A tryptophan on a helix is the most distinctive residue of this site on the ubiquitin-related modifier 1 homolog from Strongyloides. The site also takes in aliphatic side chains, a stretch of strand and several polar loop residues.

Target sequence: MEVELQFGGGVEMIFNNQKSIKINLDNNKKWTVKDILEWLLENLMKDCETPEIFIVNGNVRPGILVLINDCDWEILDGVNTVINNNDVITFISTLHGG

Starting nanobody (VHH): QVQLVESGGGLVQTGDSLRLSCAASGRTLSNDEVGWFRQAPGKERELVAAIYPPLVDPYYADFAKGRFTISRDNAKNMLYLRMSSLKPEDTAVYYCAARRSKGFLTSEKTVDYWGQGTQVTVSS

Modelled complex:
Amino acid sequence: MEVELQFGGGVEMIFNNQKSIKINLDNNKKWTVKDILEWLLENLMKDCETPEIFIVNGNVRPGILVLINDCDWEILDGVNTVINNNDVITFISTLHGG
Amino acid sequence: QVQLVESGGGLVQTGDSLRLSCAASGRTLSNDEVGWFRQAPGKERELVAAIYPPLVDPYYADFAKGRFTISRDNAKNMLYLRMSSLKPEDTAVYYCAARRSKGFLTSEKTVDYWGQGTQVTVSS
Repeated sequence: MEVELQFGGGVEMIFNNQKSIKINLDNNKKWTVKDILEWLLENLMKDCETPEIFIVNGNVRPGILVLINDCDWEILDGVNTVINNNDVITFISTLHGG
Repeated sequence: QVQLVESGGGLVQTGDSLRLSCAASGRTLSNDEVGWFRQAPGKERELVAAIYPPLVDPYYADFAKGRFTISRDNAKNMLYLRMSSLKPEDTAVYYCAARRSKGFLTSEKTVDYWGQGTQVTVSS
């Protein structure tokens, strides 16, 4: 299963300033956004010293917009939205710390 | 236990192409994060390109985009770097690198295994 992840508003700094990455996920399991956030923590963010700028308590940090195929995830099932092959998930930070 | 051995370096002219090879032994690299670093005289070692198994596309540093191609042959346990349109500023020792744990191969601190390096010198 291939999924495209897009990052903006500073989130891309965690991913070597890559604004778009495509990942391969195991087809033998159902993937929700929550599962993908956990996967990111365990794989691409393992060395991230400040993961809380993106992911907090199994969810995105407040002030991060989440789009699934350009649709705000709040119209769908939020963190429980099921992700399918060729879906595009966009994470954009809209807030500043501080 | 793991050995990485680079080859293919040498002296070339500006505009030339060169292919670096990295032979791995003691471990199959197919699930590892693998890549190439380089170190020019008086500079820190910097990431050139990497293959991250869960990602579809390789990573390239800005200076490498469009000129360098990283590839892997899992059957031969080999990693390659094809360099084209070489410039004098590409002169450096090039290192094969691998990380067995999940995460990005972003800096020399995240590397678990290094090769000995191969010198590439690009003359004007």

All structures here are computer models, and every effect on binding is predicted from them rather than measured. Numbering runs sequentially along each chain, not by an antibody scheme. Substitutions are always in the binder, and each variant is built on and compared with the template, the best design so far.

Problem: Predict the outcome of G103V+F104Q on complex formation with the target.

Solution: Complex formation is predicted to be strongly disfavoured. In the template's CDR3, F104 rests against target F15 and L44, while G103 grazes target N43, K46 and D47. The variant cannot be placed reliably. Glutamine may suit the hydrophobic patch poorly and valine may crowd the loop, but their effects are not separated.

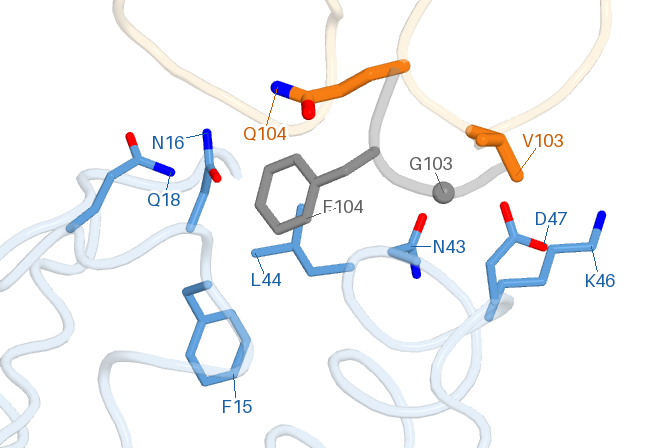
G103V+F104Q near target F15, N43, L44 and D47, with old side chains gray, new ones orange and target residues blue. Only one of the repeated predictions is pictured each time, with dashes for its possible hydrogen bonds; only those that persist from model to model count as bonds in the text.

Problem: Would T110R likely compromise the hold of the binder on the target?

Solution: Unlikely; the predicted hold stays about the same. Threonine only brushes target D47, whereas arginine forms a salt bridge with it. Binder P54 also gains contact with target L44, and binder T106 with target N16. The cost of desolvating the charges may offset these gains. The template is unchanged.

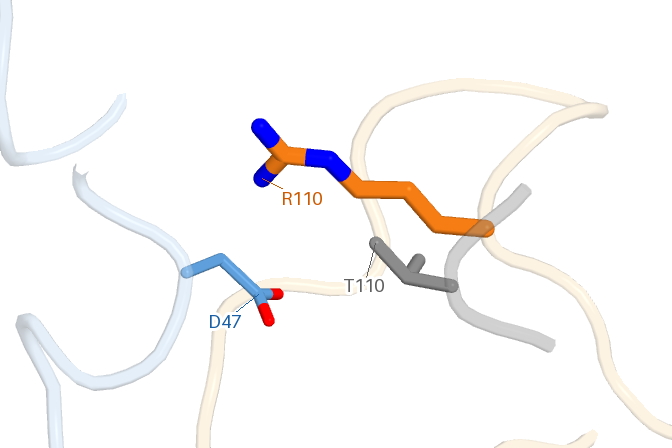
T110R beside target D47.

Problem: Which direction does binding move with Y59G+G103R?

Solution: Sharply downward, by prediction. Y59 in CDR2 lies against target Q18, and G103 sits lightly by target N43, K46 and D47. The variant has no dependable binding arrangement. Removing the ring, forcing arginine into the glycine's place, or both could be responsible.

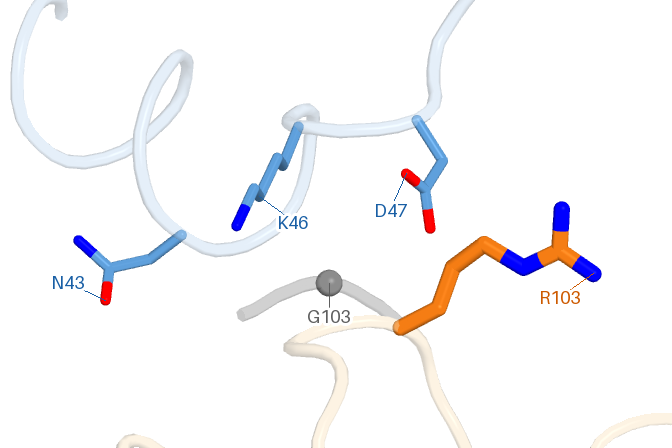
G103R near target N43, K46 and D47.

Problem: Does L55A+Y59P confer improved recognition of the target?

Solution: No, predicted recognition worsens greatly. L55 normally nestles against target I21 and L44, and Y59 against target Q18; the variant's contacts are uncertain. Alanine offers less hydrophobic surface and proline may distort the backbone, so either could unsettle CDR2.

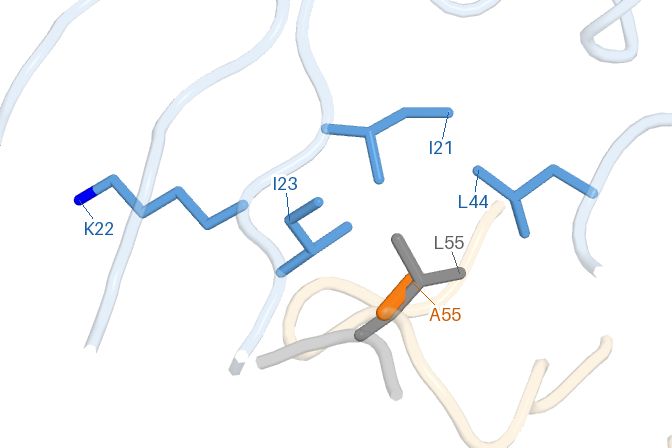
L55A near target I21, K22, I23 and L44.

Problem: Is complex formation with the target favoured or disfavoured by G103T?

Solution: Strongly disfavoured in the model. Glycine only skims target N43, K46 and D47, yet replacing it is enough to leave the binder without a credible placement. The loop probably needs glycine's small size or backbone freedom, and branched threonine offers neither.

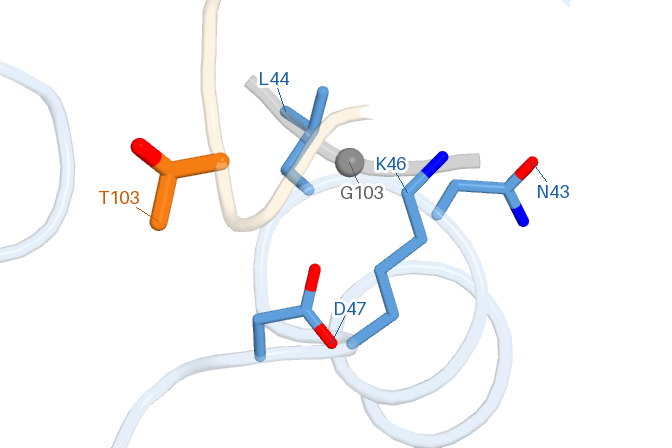
G103T near target N43, L44, K46 and D47.

Problem: Predict the outcome of D57Q on complex formation with the target.

Solution: Complex formation is predicted to be heavily disfavoured. D57 in CDR2 makes only glancing contact with target K22, and the glutamine variant cannot be positioned with confidence. So faint a contact hardly explains the loss, though the negative charge may attract the lysine from a distance.

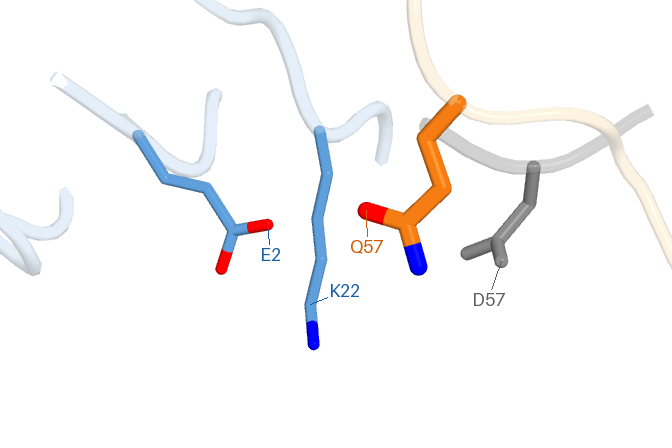
D57Q beside target E2 and K22.

Problem: Would K102R likely compromise the hold of the binder on the target?

Solution: Unlikely; the hold is expected to stay much as it is. This CDR3 lysine hydrogen-bonds to target N43, whereas arginine leans against it, and binder T106 gains contact with target N16. The two long, positive side chains seem interchangeable here, and the template keeps lysine.

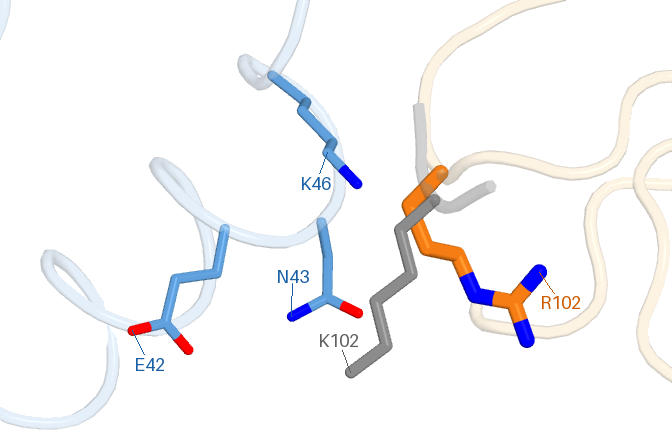
K102R near target E42, N43 and K46.

Problem: Which direction does binding move with Y59T+F104M?

Solution: Predicted binding falls steeply. The variant gives up one aromatic ring against target Q18 and another against target F15 and L44, and no trustworthy complex emerges. Methionine is hydrophobic but may not match a flat ring's fit, although Y59T could equally cause the loss.

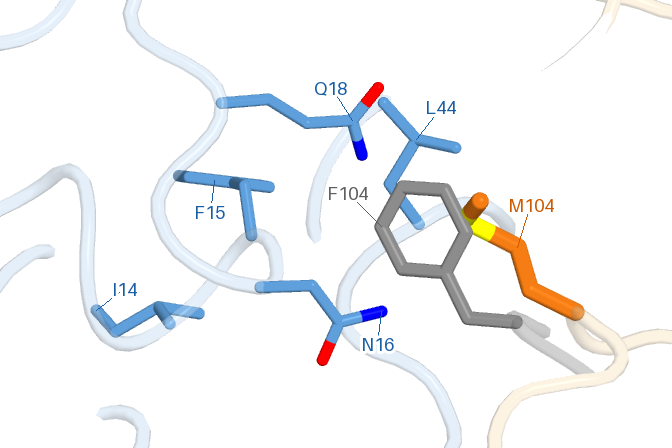
F104M near target I14, F15, N16, Q18 and L44.

Problem: Does G103S confer improved recognition of the target?

Solution: No, recognition is predicted to worsen. Where glycine makes only light contact, serine presses against target D47 and hydrogen-bonds to it, while binder T106 meets target N16. The loss is milder than with threonine, suggesting that even a small side chain strains this position by more than a hydrogen bond repays.

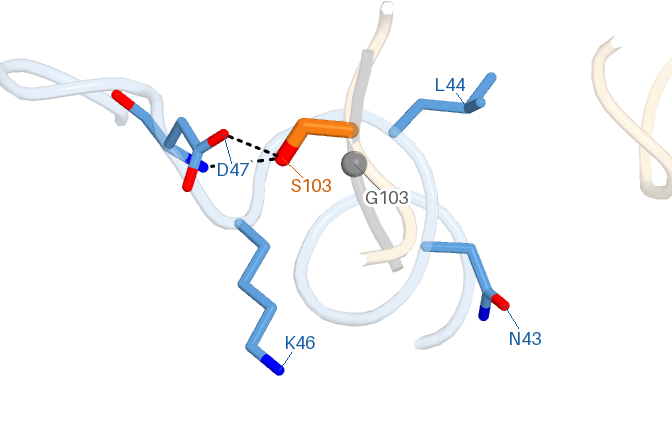
G103S near target N43, L44, K46 and D47.

Problem: Is complex formation with the target favoured or disfavoured by R100E?

Solution: Favoured, according to the prediction. Neither arginine nor glutamate at this CDR3 position keeps a consistent contact with the target, so contacts do not explain the gain. The charge reversal might act through the loop's own conformation. R100E enters the template.

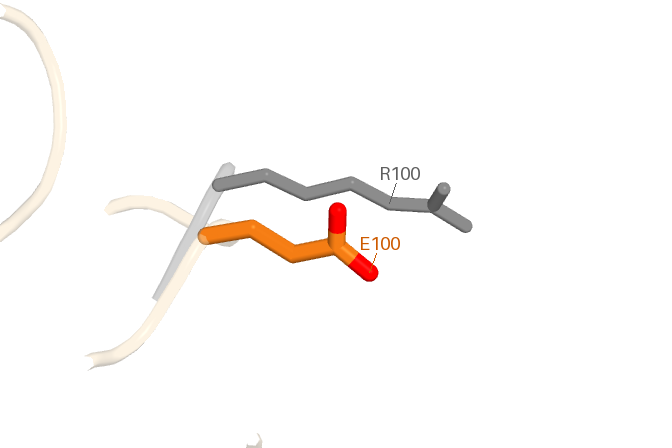
R100E, with no target residue close enough to be drawn.

Problem: Predict the outcome of P54V on complex formation with the target.

Solution: Complex formation is predicted to be favoured. Like proline, valine lies against the target's tryptophan, W39, and makes a backbone hydrogen bond with target N24. Neighbouring binder L55 now also reaches target I23. Releasing proline's constraint may let CDR2 settle more snugly while staying hydrophobic. P54V joins R100E in the template.

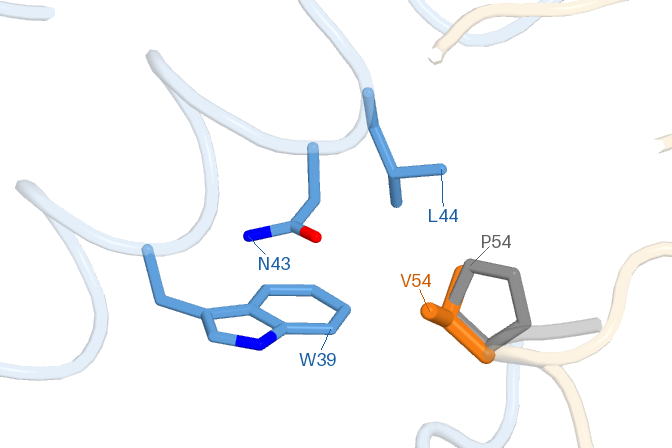
P54V near target W39, N43 and L44.

Problem: Would R99H+F104R likely compromise the hold of the binder on the target?

Solution: Yes, the predicted hold is severely compromised. In the template, R99 forms a salt bridge with target D47 and F104 covers target F15 and L44; the variant finds no reliable seat. Histidine is shorter and mostly neutral, while the new arginine brings charge to a hydrophobic patch. Either could be costly.

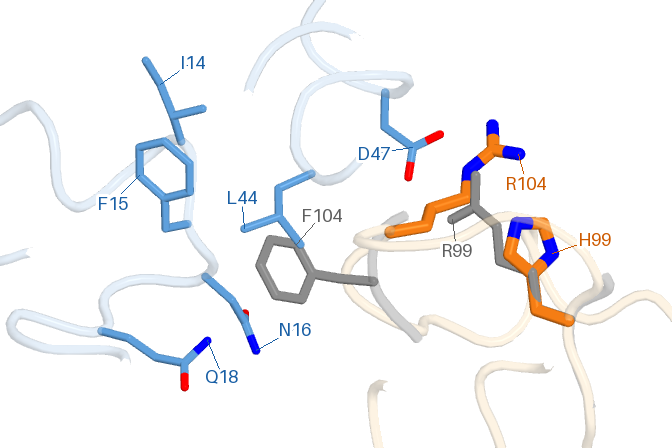
R99H+F104R laid onto the earlier design's pose, near target F15, L44 and D47.

Problem: Which direction does binding move with V56D?

Solution: Far downward in the model. V56 lies against target E2 and K22, its backbone hydrogen-bonded to that of K22. With aspartate, the binder's position becomes uncertain. Repulsion from E2 and aspartate's weaker preference for strand geometry plausibly outweigh any attraction to the lysine.

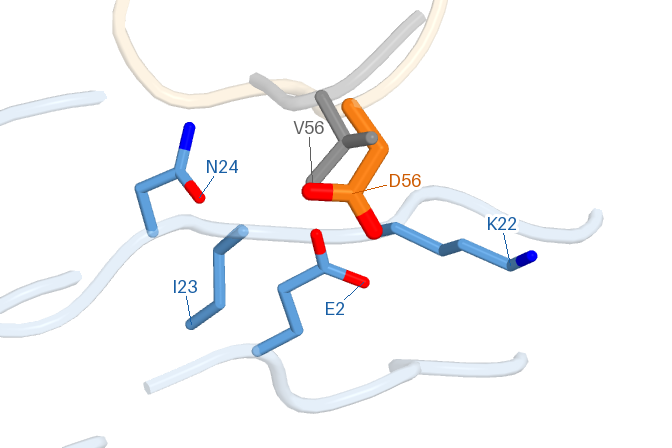
V56D laid onto the earlier design's pose, near target E2, K22, I23 and N24.

Problem: Does D57E confer improved recognition of the target?

Solution: No; predicted recognition is essentially unaffected. The longer glutamate turns a faint contact with target K22 into a salt bridge. Set beside the earlier D57Q, this suggests that negative charge matters here more than close pairing does. The template retains aspartate.

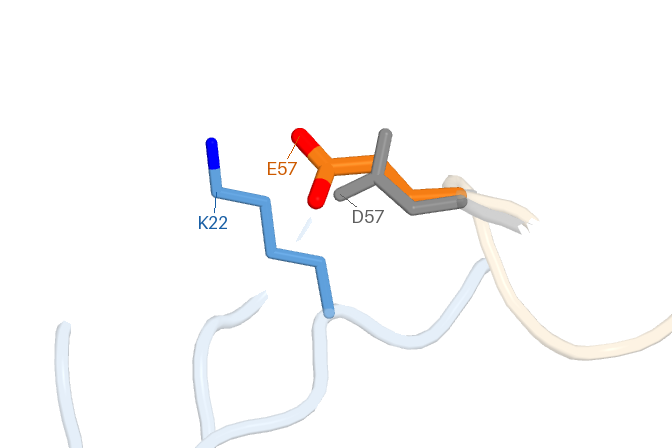
D57E beside target K22.

Problem: Is complex formation with the target favoured or disfavoured by E33N+T106S?

Solution: Favoured, as computed. Position 33 in CDR1 has no lasting target contact before or after, and serine at 106 touches target N16 more lightly than threonine does. Elsewhere, binder K102 gains a salt bridge with target E42, so the benefit may be indirect. Both substitutions are carried into the template.

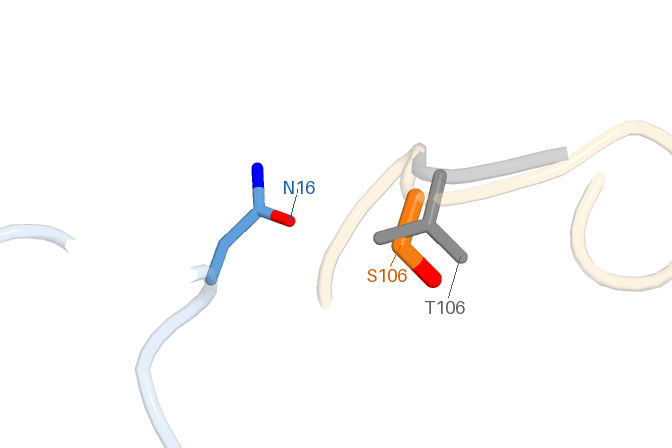
T106S beside target N16.

Problem: Predict the outcome of R99N+G103L on complex formation with the target.

Solution: Complex formation is predicted to be strongly disfavoured. Asparagine loses R99's salt bridge with target D47. G103, which in this template makes a backbone hydrogen bond with target N43, gives way to a leucine lying against target K46 and D47 instead. Binder K102 also loses its bridge to target E42. CDR3 seems to shift, through either substitution or both.

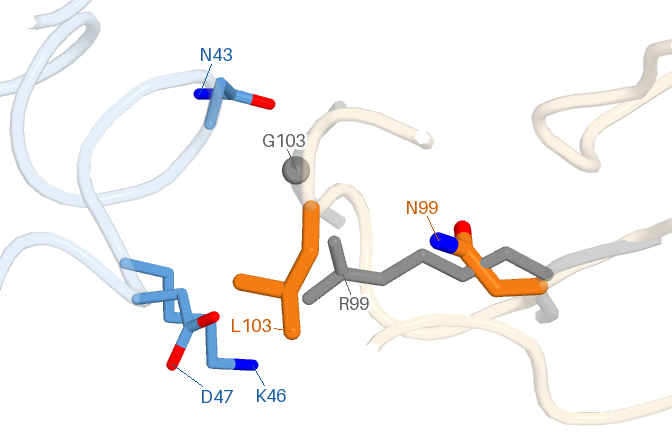
R99N+G103L near target N43, K46 and D47.

Problem: Would S106T likely compromise the hold of the binder on the target?

Solution: Unlikely; the modelled hold is about the same. Threonine restores closer contact with target N16 to no clear effect. Because this reversal leaves N33 in place, it points to E33N as the likely source of the earlier pair's gain. Serine stays in the template.

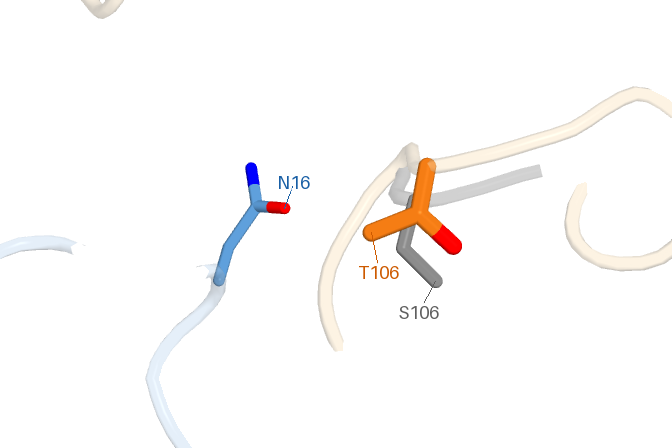
S106T beside target N16.

Problem: Which direction does binding move with V54G+K102E?

Solution: Predicted binding drops a long way. Glycine keeps the backbone bond with target N24 but loses valine's contact with target W39. Glutamate at 102 lies against target N43 and K46, without lysine's hydrogen bond to N43 or salt bridge to target E42. Lost hydrophobic contact and charge repulsion may both contribute.

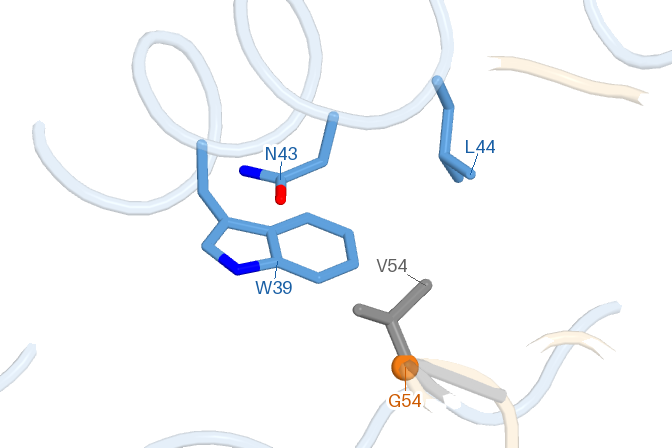
V54G near target W39, N43 and L44.

Problem: Does V54L+V56G confer improved recognition of the target?

Solution: No, recognition is expected to be much worse. Both backbone bonds to the target strand survive, and leucine touches target N43 as well as W39. However, glycine gives up valine's packing against target E2 and K22, and binder K102 loses its bridge to target E42. A looser CDR2, an oversized leucine or both could account for this.

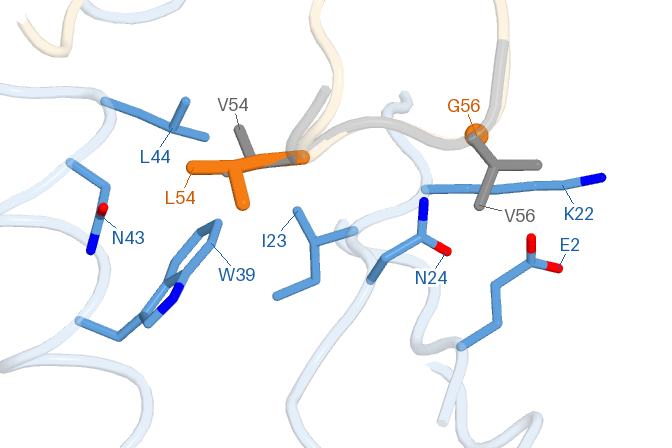
V54L+V56G near target E2, K22, N24, W39 and N43.

The best design overall carries E33N+P54V+R100E+T106S. It is predicted to bind far better than the starting nanobody, and its interface is modelled with confidence.

Final sequence: QVQLVESGGGLVQTGDSLRLSCAASGRTLSNDNVGWFRQAPGKERELVAAIYPVLVDPYYADFAKGRFTISRDNAKNMLYLRMSSLKPEDTAVYYCAARESKGFLSSEKTVDYWGQGTQVTVSS

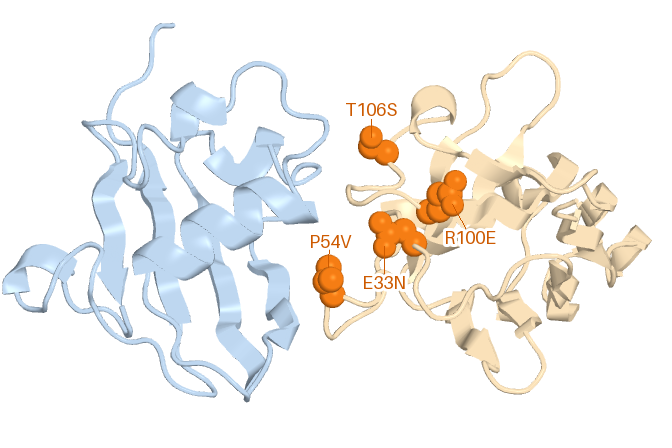
The whole final complex, with the target pale blue, the binder pale orange and side chains that differ from the start as orange spheres.

The predictions favour a binder that grips this target with CDR2 and CDR3 together. In CDR2, valines at 54 and 56 pair their backbones with target N24 and K22, and V54 covers target W39. Between them, hydrophobic L55 meets target I21, I23 and L44. Position 57 does best with an acidic side chain near target K22, and Y59 lies against target Q18.

In CDR3, the favoured arrangement has R99 facing target D47, a long positive side chain at 102 by target E42 and N43, glycine at 103, and aromatic F104 over target F15, N16 and L44. The case for L55, Y59, R99 and F104 is less direct, since they change only in paired substitutions. Away from direct contact, glutamate at 100 and probably asparagine at 33 help, while 106 accepts serine or threonine.

The predictions argue against a side chain at 103, aspartate at 56, a neutral amide at 57 and stripping away the hydrophobic contacts. Extra salt bridges from 57 or 110 bring no expected gain, so preserving the fit of both loops appears to matter more than adding contacts.